Designing a minibinder for a bacterial plasmid stabilization protein

The starting design is a 92-residue minibinder, a pair of helices flanked by long loops, and its target is a bacterial plasmid stabilization protein.

Target sequence: MKIVFLESSAPDVAWFRFYYQSVFPDGARRAGLQFKALQTTLAANPYAGHPSDTGRDVRELFIPRTPFTLIYRVTPQQIEVLRLWDTRRGDTF

Starting design: EEEEEELVFKLSKDSRKQIKLLNKALKKMKKIARKIRKKYKKEGKSEEETSEEIYKGVMKVYRKAYKEIYKHPPDPNKPIEIDLSGEDFFSQ

Every structure here is predicted, and every verdict on binding is computed from those structures rather than measured.

The binder's helices lie against a helical stretch of the target. Binder Leu22, Leu26 and Met29, from the first helix, cover target Pro11, Ala14 and Phe18. From the second, Tyr55, Val58, Met59 and Tyr62 gather around target Trp15. The binder's N-terminal loop hydrogen-bonds to target Glu7. Its C-terminal loop pairs backbone to backbone with target Phe5 and Glu7, then sets its own Phe89 and Phe90 against target Phe16 and Arg17. Each trial makes two swaps in the running best, which at first is this design.

1. Asparagine goes in place of His72, which has no stable target contact, and phenylalanine in place of Ile80, which touches target Phe5, Glu7 and Ala10. Once these swaps are made, the predicted interaction is preserved, and neither is kept. The ring adds target Leu6 while the backbone hydrogen bond to target Phe5 survives, suggesting that this position has room for a larger hydrophobic group.

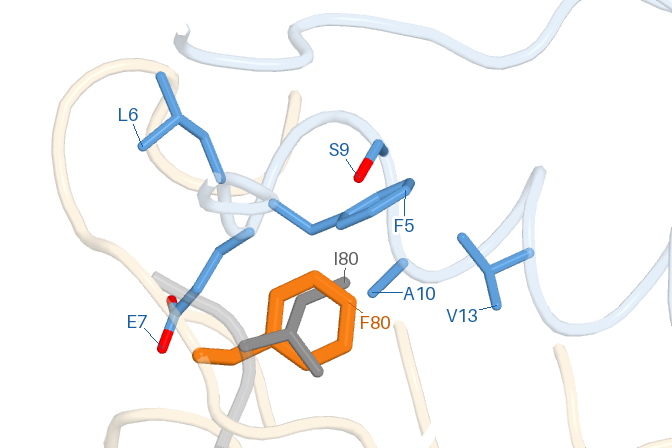
Phenylalanine (orange) in place of Ile80 (gray), with target residues in blue, including Phe5, Leu6, Glu7 and Ala10. Dashes in these pictures mark polar contacts in a single prediction; the discussion ignores those that don't recur across predictions.

2. This trial puts phenylalanine in place of Ile54, which rests on target Val23, and histidine in place of Asn77, which hydrogen-bonds to target Arg73. Afterward, the binder is predicted to hold the target more loosely than the running best does, so both are dropped. His77 only grazes the target. Phe54 still meets target Val23, but binder Arg37, Ser51 and Tyr55 lose their contacts with that valine. The ring may crowd its neighbors, although the lost bond to target Arg73 could also be responsible.

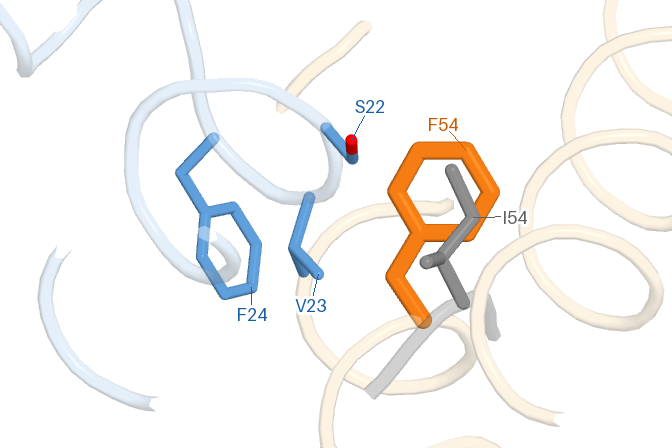
Phenylalanine in place of Ile54, beside target Ser22, Val23 and Phe24.

3. Glutamate goes in place of Arg63, which has no lasting partner on the target, and arginine in place of Phe89, which lies against target Phe16 and Arg17. Applied to the running best, the pair is computed to be binding-neutral and is set aside. Glu63 forms a salt bridge with target Arg89 but sits near the like-charged target Asp91, while the binder's new arginine disengages. Gains and losses may cancel.

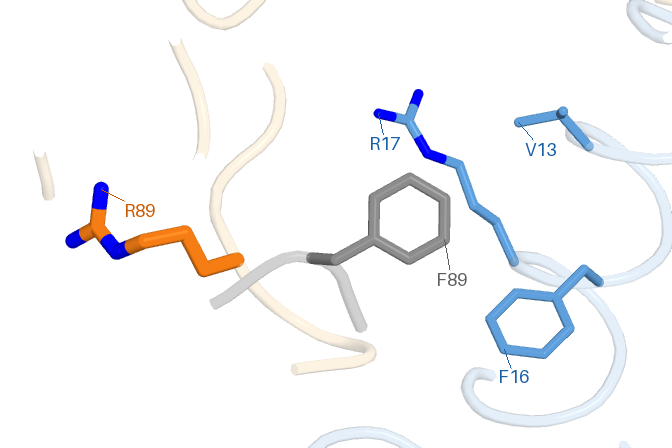
Arginine in place of Phe89, with target Val13, Phe16 and Arg17.

4. The swaps are proline in place of Glu47, which sits against the likewise negative target Asp26, and glutamate in place of Leu84, which touches target Phe5 and bonds through its backbone to target Gln39. The prediction suggests essentially unchanged binding, and the running best stands. Pro47 removes the charge repulsion, and Glu84 lets go of the target. Binder Ile82 now meets target Phe5, perhaps covering for the leucine.

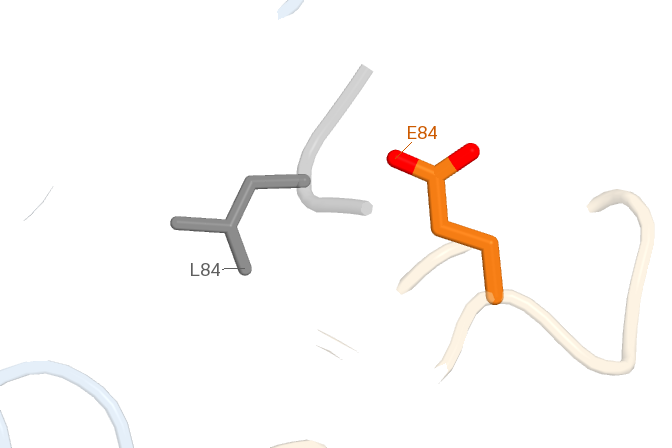
Glutamate in place of Leu84, with the old binder laid onto the new pose and no target residue near enough to draw.

5. Histidine goes in place of Tyr66, which touches target Pro11 and Arg89 and hydrogen-bonds to target Asp12 and Arg83, and glutamine in place of Leu84, next to target Phe5. In this variant, modelled recognition of the target is intact, and neither swap is retained. His66 hydrogen-bonds to target Arg83 and Arg89, so a smaller polar ring seems adequate here. Gln84 disengages, and binder Ile82 again reaches target Phe5.

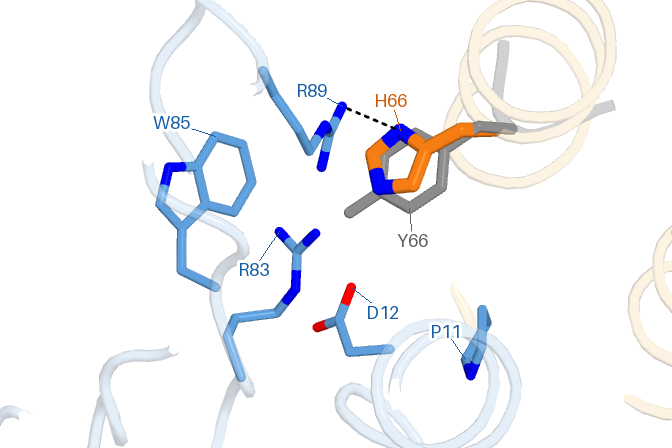
Histidine in place of Tyr66, near target Pro11, Asp12, Arg83 and Arg89.

6. This trial puts arginine in place of Lys30, which brushes target Phe18, and aspartate in place of Ser85, which skims target Lys36 and Gln39. With both made, the computed interaction stays at the level of the running best, which remains in place. Arg30 is as marginal as the lysine, and Asp85 finds no stable partner. Both positions probably lie too far out to matter much.

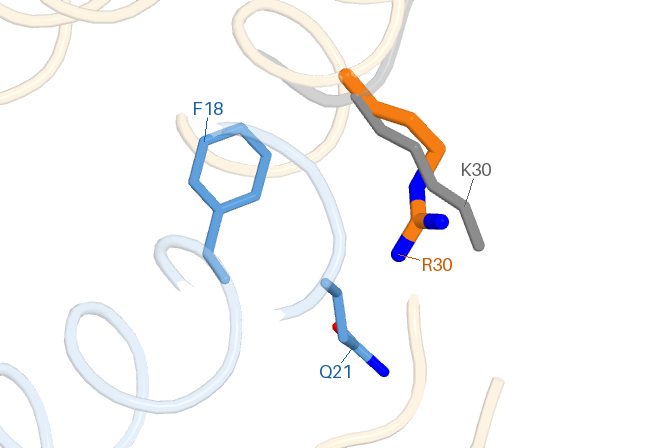
Arginine in place of Lys30, with target Phe18 and Gln21.

7. Leucine goes in place of both Val8, which touches target Arg17, and Phe90, which nestles among target Phe16, Arg17, Tyr20, Ala28, Ala31 and Gly32. After these swaps, the binder is expected to hold on about as tightly as the running best, and they are left behind. Leu8 keeps the valine's contact, and Leu90 loses only target Ala28. That largely nonpolar patch apparently does not require an aromatic ring.

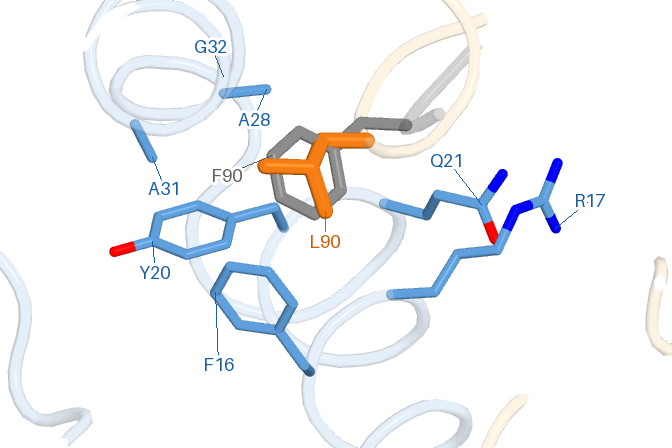
Leucine in place of Phe90, among target Phe16, Arg17, Tyr20, Ala28, Ala31 and Gly32.

8. Glutamine goes in place of Tyr62, which touches target Trp15 and Arg89 and bonds to the backbone of target Pro11, and tyrosine in place of Phe90, in the patch around target Phe16. Applied together, they are binding-neutral in the model and are not adopted. Gln62 retains only target Trp15, and Tyr90 only target Gly32. The contacts do not explain why these losses cost so little.

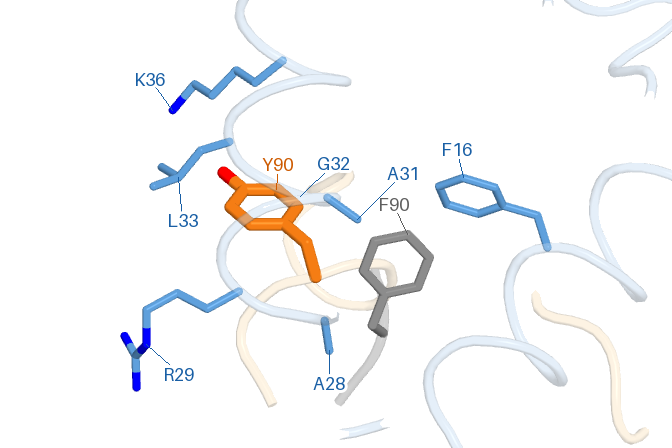
Tyrosine in place of Phe90, with target residues including Phe16, Ala28, Ala31 and Gly32.

9. The swaps are glycine in place of Ser12, whose side chain and backbone both bond to target Glu7, and aspartate in place of Pro76, which lightly touches the region of target Leu6 and Arg73. The calculation suggests about the same binding, so the running best holds. Gly12 keeps the backbone bond, and Asp76 bonds through its backbone to target Arg73, possibly offsetting the loss of the serine hydroxyl.

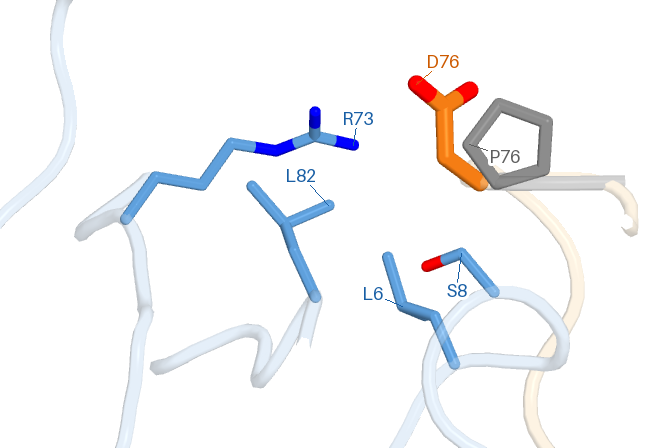
Aspartate in place of Pro76, near target Leu6, Ser8, Arg73 and Leu82.

10. Arginine goes in place of Ser51, which bonds to the backbone of target Val23, and alanine in place of Val58, which rests on target Trp15 and Phe18. In this variant, predicted recognition is better, and it becomes the running best. Arg51 lies along target Val23 and Phe24, while Ala58 still touches both aromatic rings. Arginine's long aliphatic stem may add useful packing, or alanine may let the helix settle more comfortably, but the trial cannot separate the two.

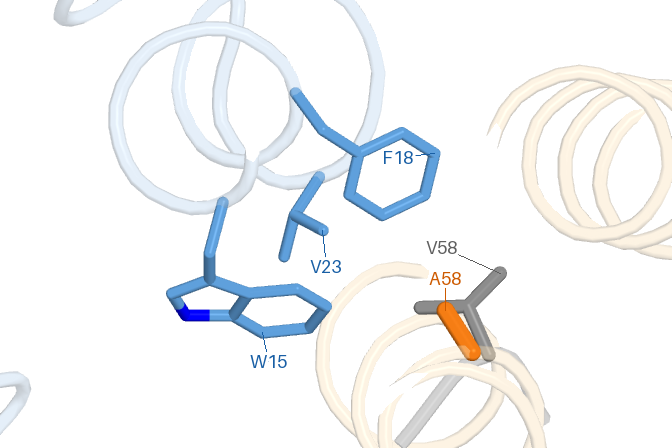
Alanine in place of Val58, with target Trp15, Phe18 and Val23.

11. This trial puts threonine in place of Pro79, which skims target Val4 through Glu7, and alanine in place of Leu84, now against target Phe5, Phe35 and Gln39. Once they are made, the modelled interaction is strengthened, and both are carried forward. Thr79 settles against target Val4. Ala84 keeps both phenylalanine contacts and bonds through its backbone to target Gln39. Threonine favors extended backbones and may suit pairing with the target's strand, while alanine may fit more easily, though neither can be credited alone.

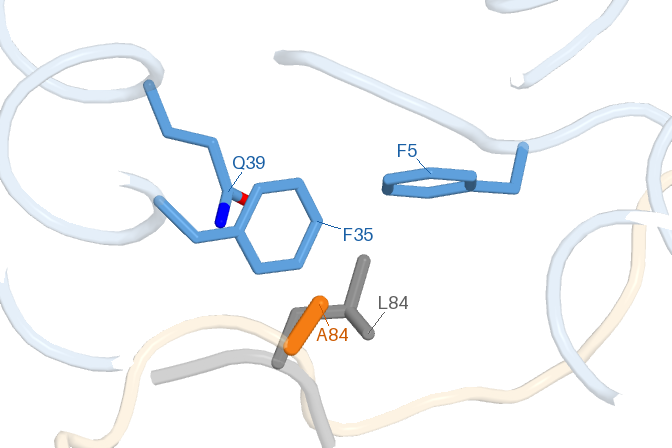
Alanine in place of Leu84, beside target Phe5, Phe35 and Gln39.

12. Asparagine goes in place of Phe9, now touching target Ala10, and glutamine in place of Tyr55, which spans target Trp15, Tyr19, Val23 and Arg88 and hydrogen-bonds to target Asp86. After these swaps, the binder is predicted to hold on more loosely than the running best, and they are discarded. Asn9 loses contact, Gln55 manages only packing with target Trp15 and a hydrogen bond to target Arg88, and binder Glu52 loses its salt bridge to that arginine. Removing the broadly engaged tyrosine ring seems the likelier cause, although it is not tested alone.

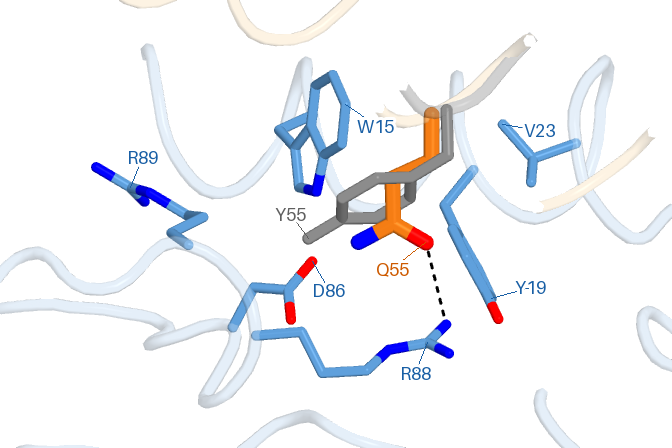
Glutamine in place of Tyr55, among target Trp15, Tyr19, Val23, Asp86 and Arg88.

13. Phenylalanine goes in place of both Ile80, against target Phe5, Glu7 and Ala10, and Ala84, against target Phe5 and Phe35. Applied to the running best, the pair is predicted to be binding-neutral and is not kept. Phe80 adds target Leu6 and Val13, whereas Phe84 holds only target Phe35 and loses the backbone bond to target Gln39. As in trial 1, wider contact at binder position 80 brings no evident benefit.

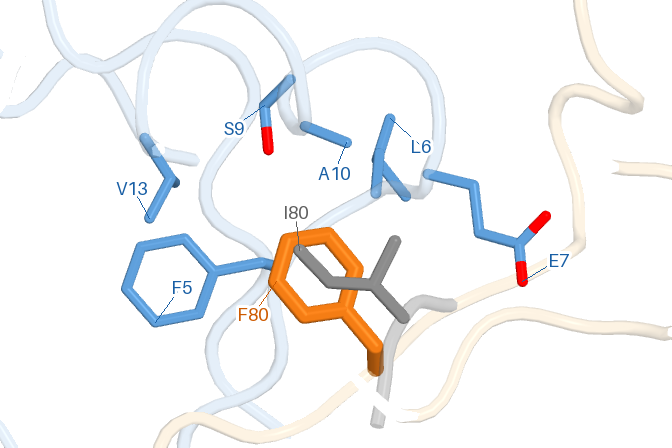
Phenylalanine in place of Ile80, with target Phe5, Leu6, Glu7, Ala10 and Val13.

14. The swaps are lysine in place of Phe9, which touches target Ala10, and aspartate in place of Ser85, which grazes target Lys36. The prediction points to unchanged binding, and the running best stays. Neither new residue makes a stable contact. Binder Phe9 therefore looks dispensable, which supports the inference that losing Tyr55 drives the decline in trial 12.

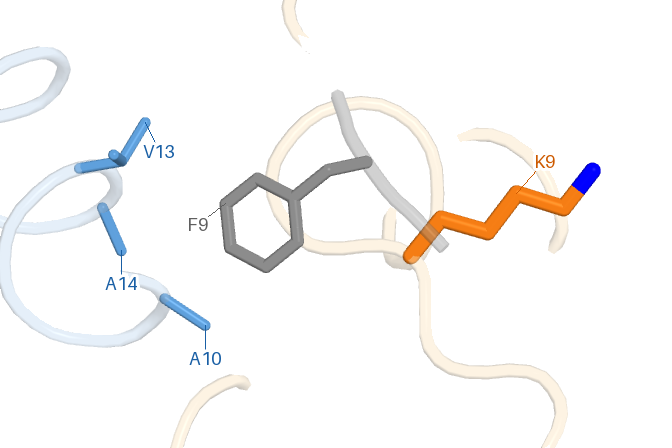
Lysine in place of Phe9, with target Ala10, Val13 and Ala14.

15. Alanine goes in place of Pro76, which brushes target Leu6 and Arg73, and arginine in place of Ala84, which contacts target Phe5, Phe35 and Gln39. In this variant, computed recognition is intact, and neither swap goes forward. Ala76 remains peripheral, while Arg84 leaves the aromatic patch and approaches the like-charged target Arg17. A new salt bridge between binder Glu87 and target Arg29 may compensate.

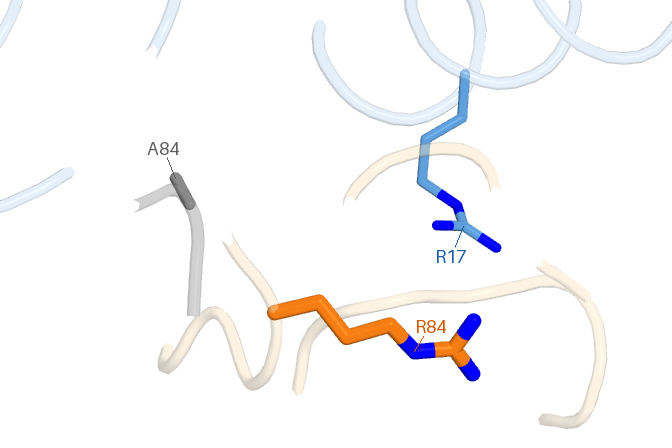
Arginine in place of Ala84, with target Arg17 and the old binder laid onto the new pose.

16. Tyrosine goes in place of Met59, which touches target Trp15 and Arg89, and valine in place of Tyr66, now bonded to target Arg83 and lying against target Arg89 and Phe93. Once both are made, the predicted interaction is preserved, and the running best is unchanged. Tyr59 keeps the methionine's contacts and adds a hydrogen bond to target Asp91. Val66 touches target Pro11 and Phe93 but gives up the arginines, so one change may balance the other.

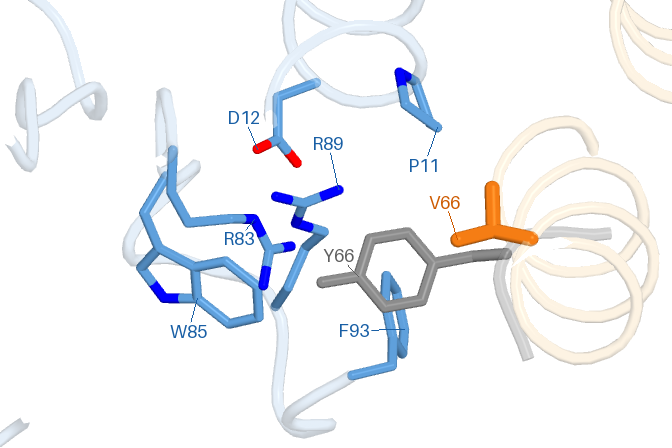
Valine in place of Tyr66, near target Pro11, Arg83, Arg89 and Phe93.

The best design overall comes from trial 11 and is predicted to bind better than the start. It carries arginine in place of Ser51, alanine in place of Val58, threonine in place of Pro79 and alanine in place of Leu84.

Final design: EEEEEELVFKLSKDSRKQIKLLNKALKKMKKIARKIRKKYKKEGKSEEETREEIYKGAMKVYRKAYKEIYKHPPDPNKTIEIDASGEDFFSQ

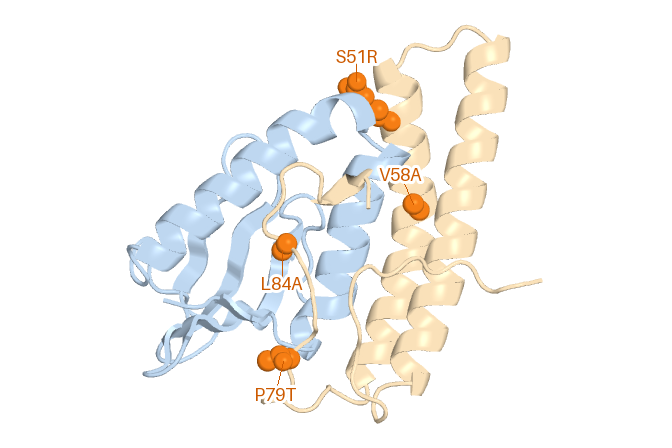
The whole final complex, with the target in pale blue, the binder in pale orange and the side chains that differ from the start as orange spheres.

For this target, the predictions favor a helix that covers target Trp15, Phe18 and Val23 with well-fitted side chains. On the binder, that means a broad aromatic such as tyrosine at 55, an aliphatic residue such as isoleucine at 54, and a long arginine at 51 together with a small alanine at 58. They also favor a loop paired with the target's backbone at Phe5 and Glu7, with a hydrophobic residue at binder position 80 and threonine at 79 combined with alanine at 84.

Binder positions 9, 62, 66, 89 and 90 touch the target but tolerate the replacements tried, and extra bulk at 80 or 84 brings no predicted gain. The changes to avoid are an aromatic ring at 54 combined with loss of the hydrogen bond from 77, and a smaller polar residue at 55. Because every swap has a partner, these preferences for individual positions remain inferences.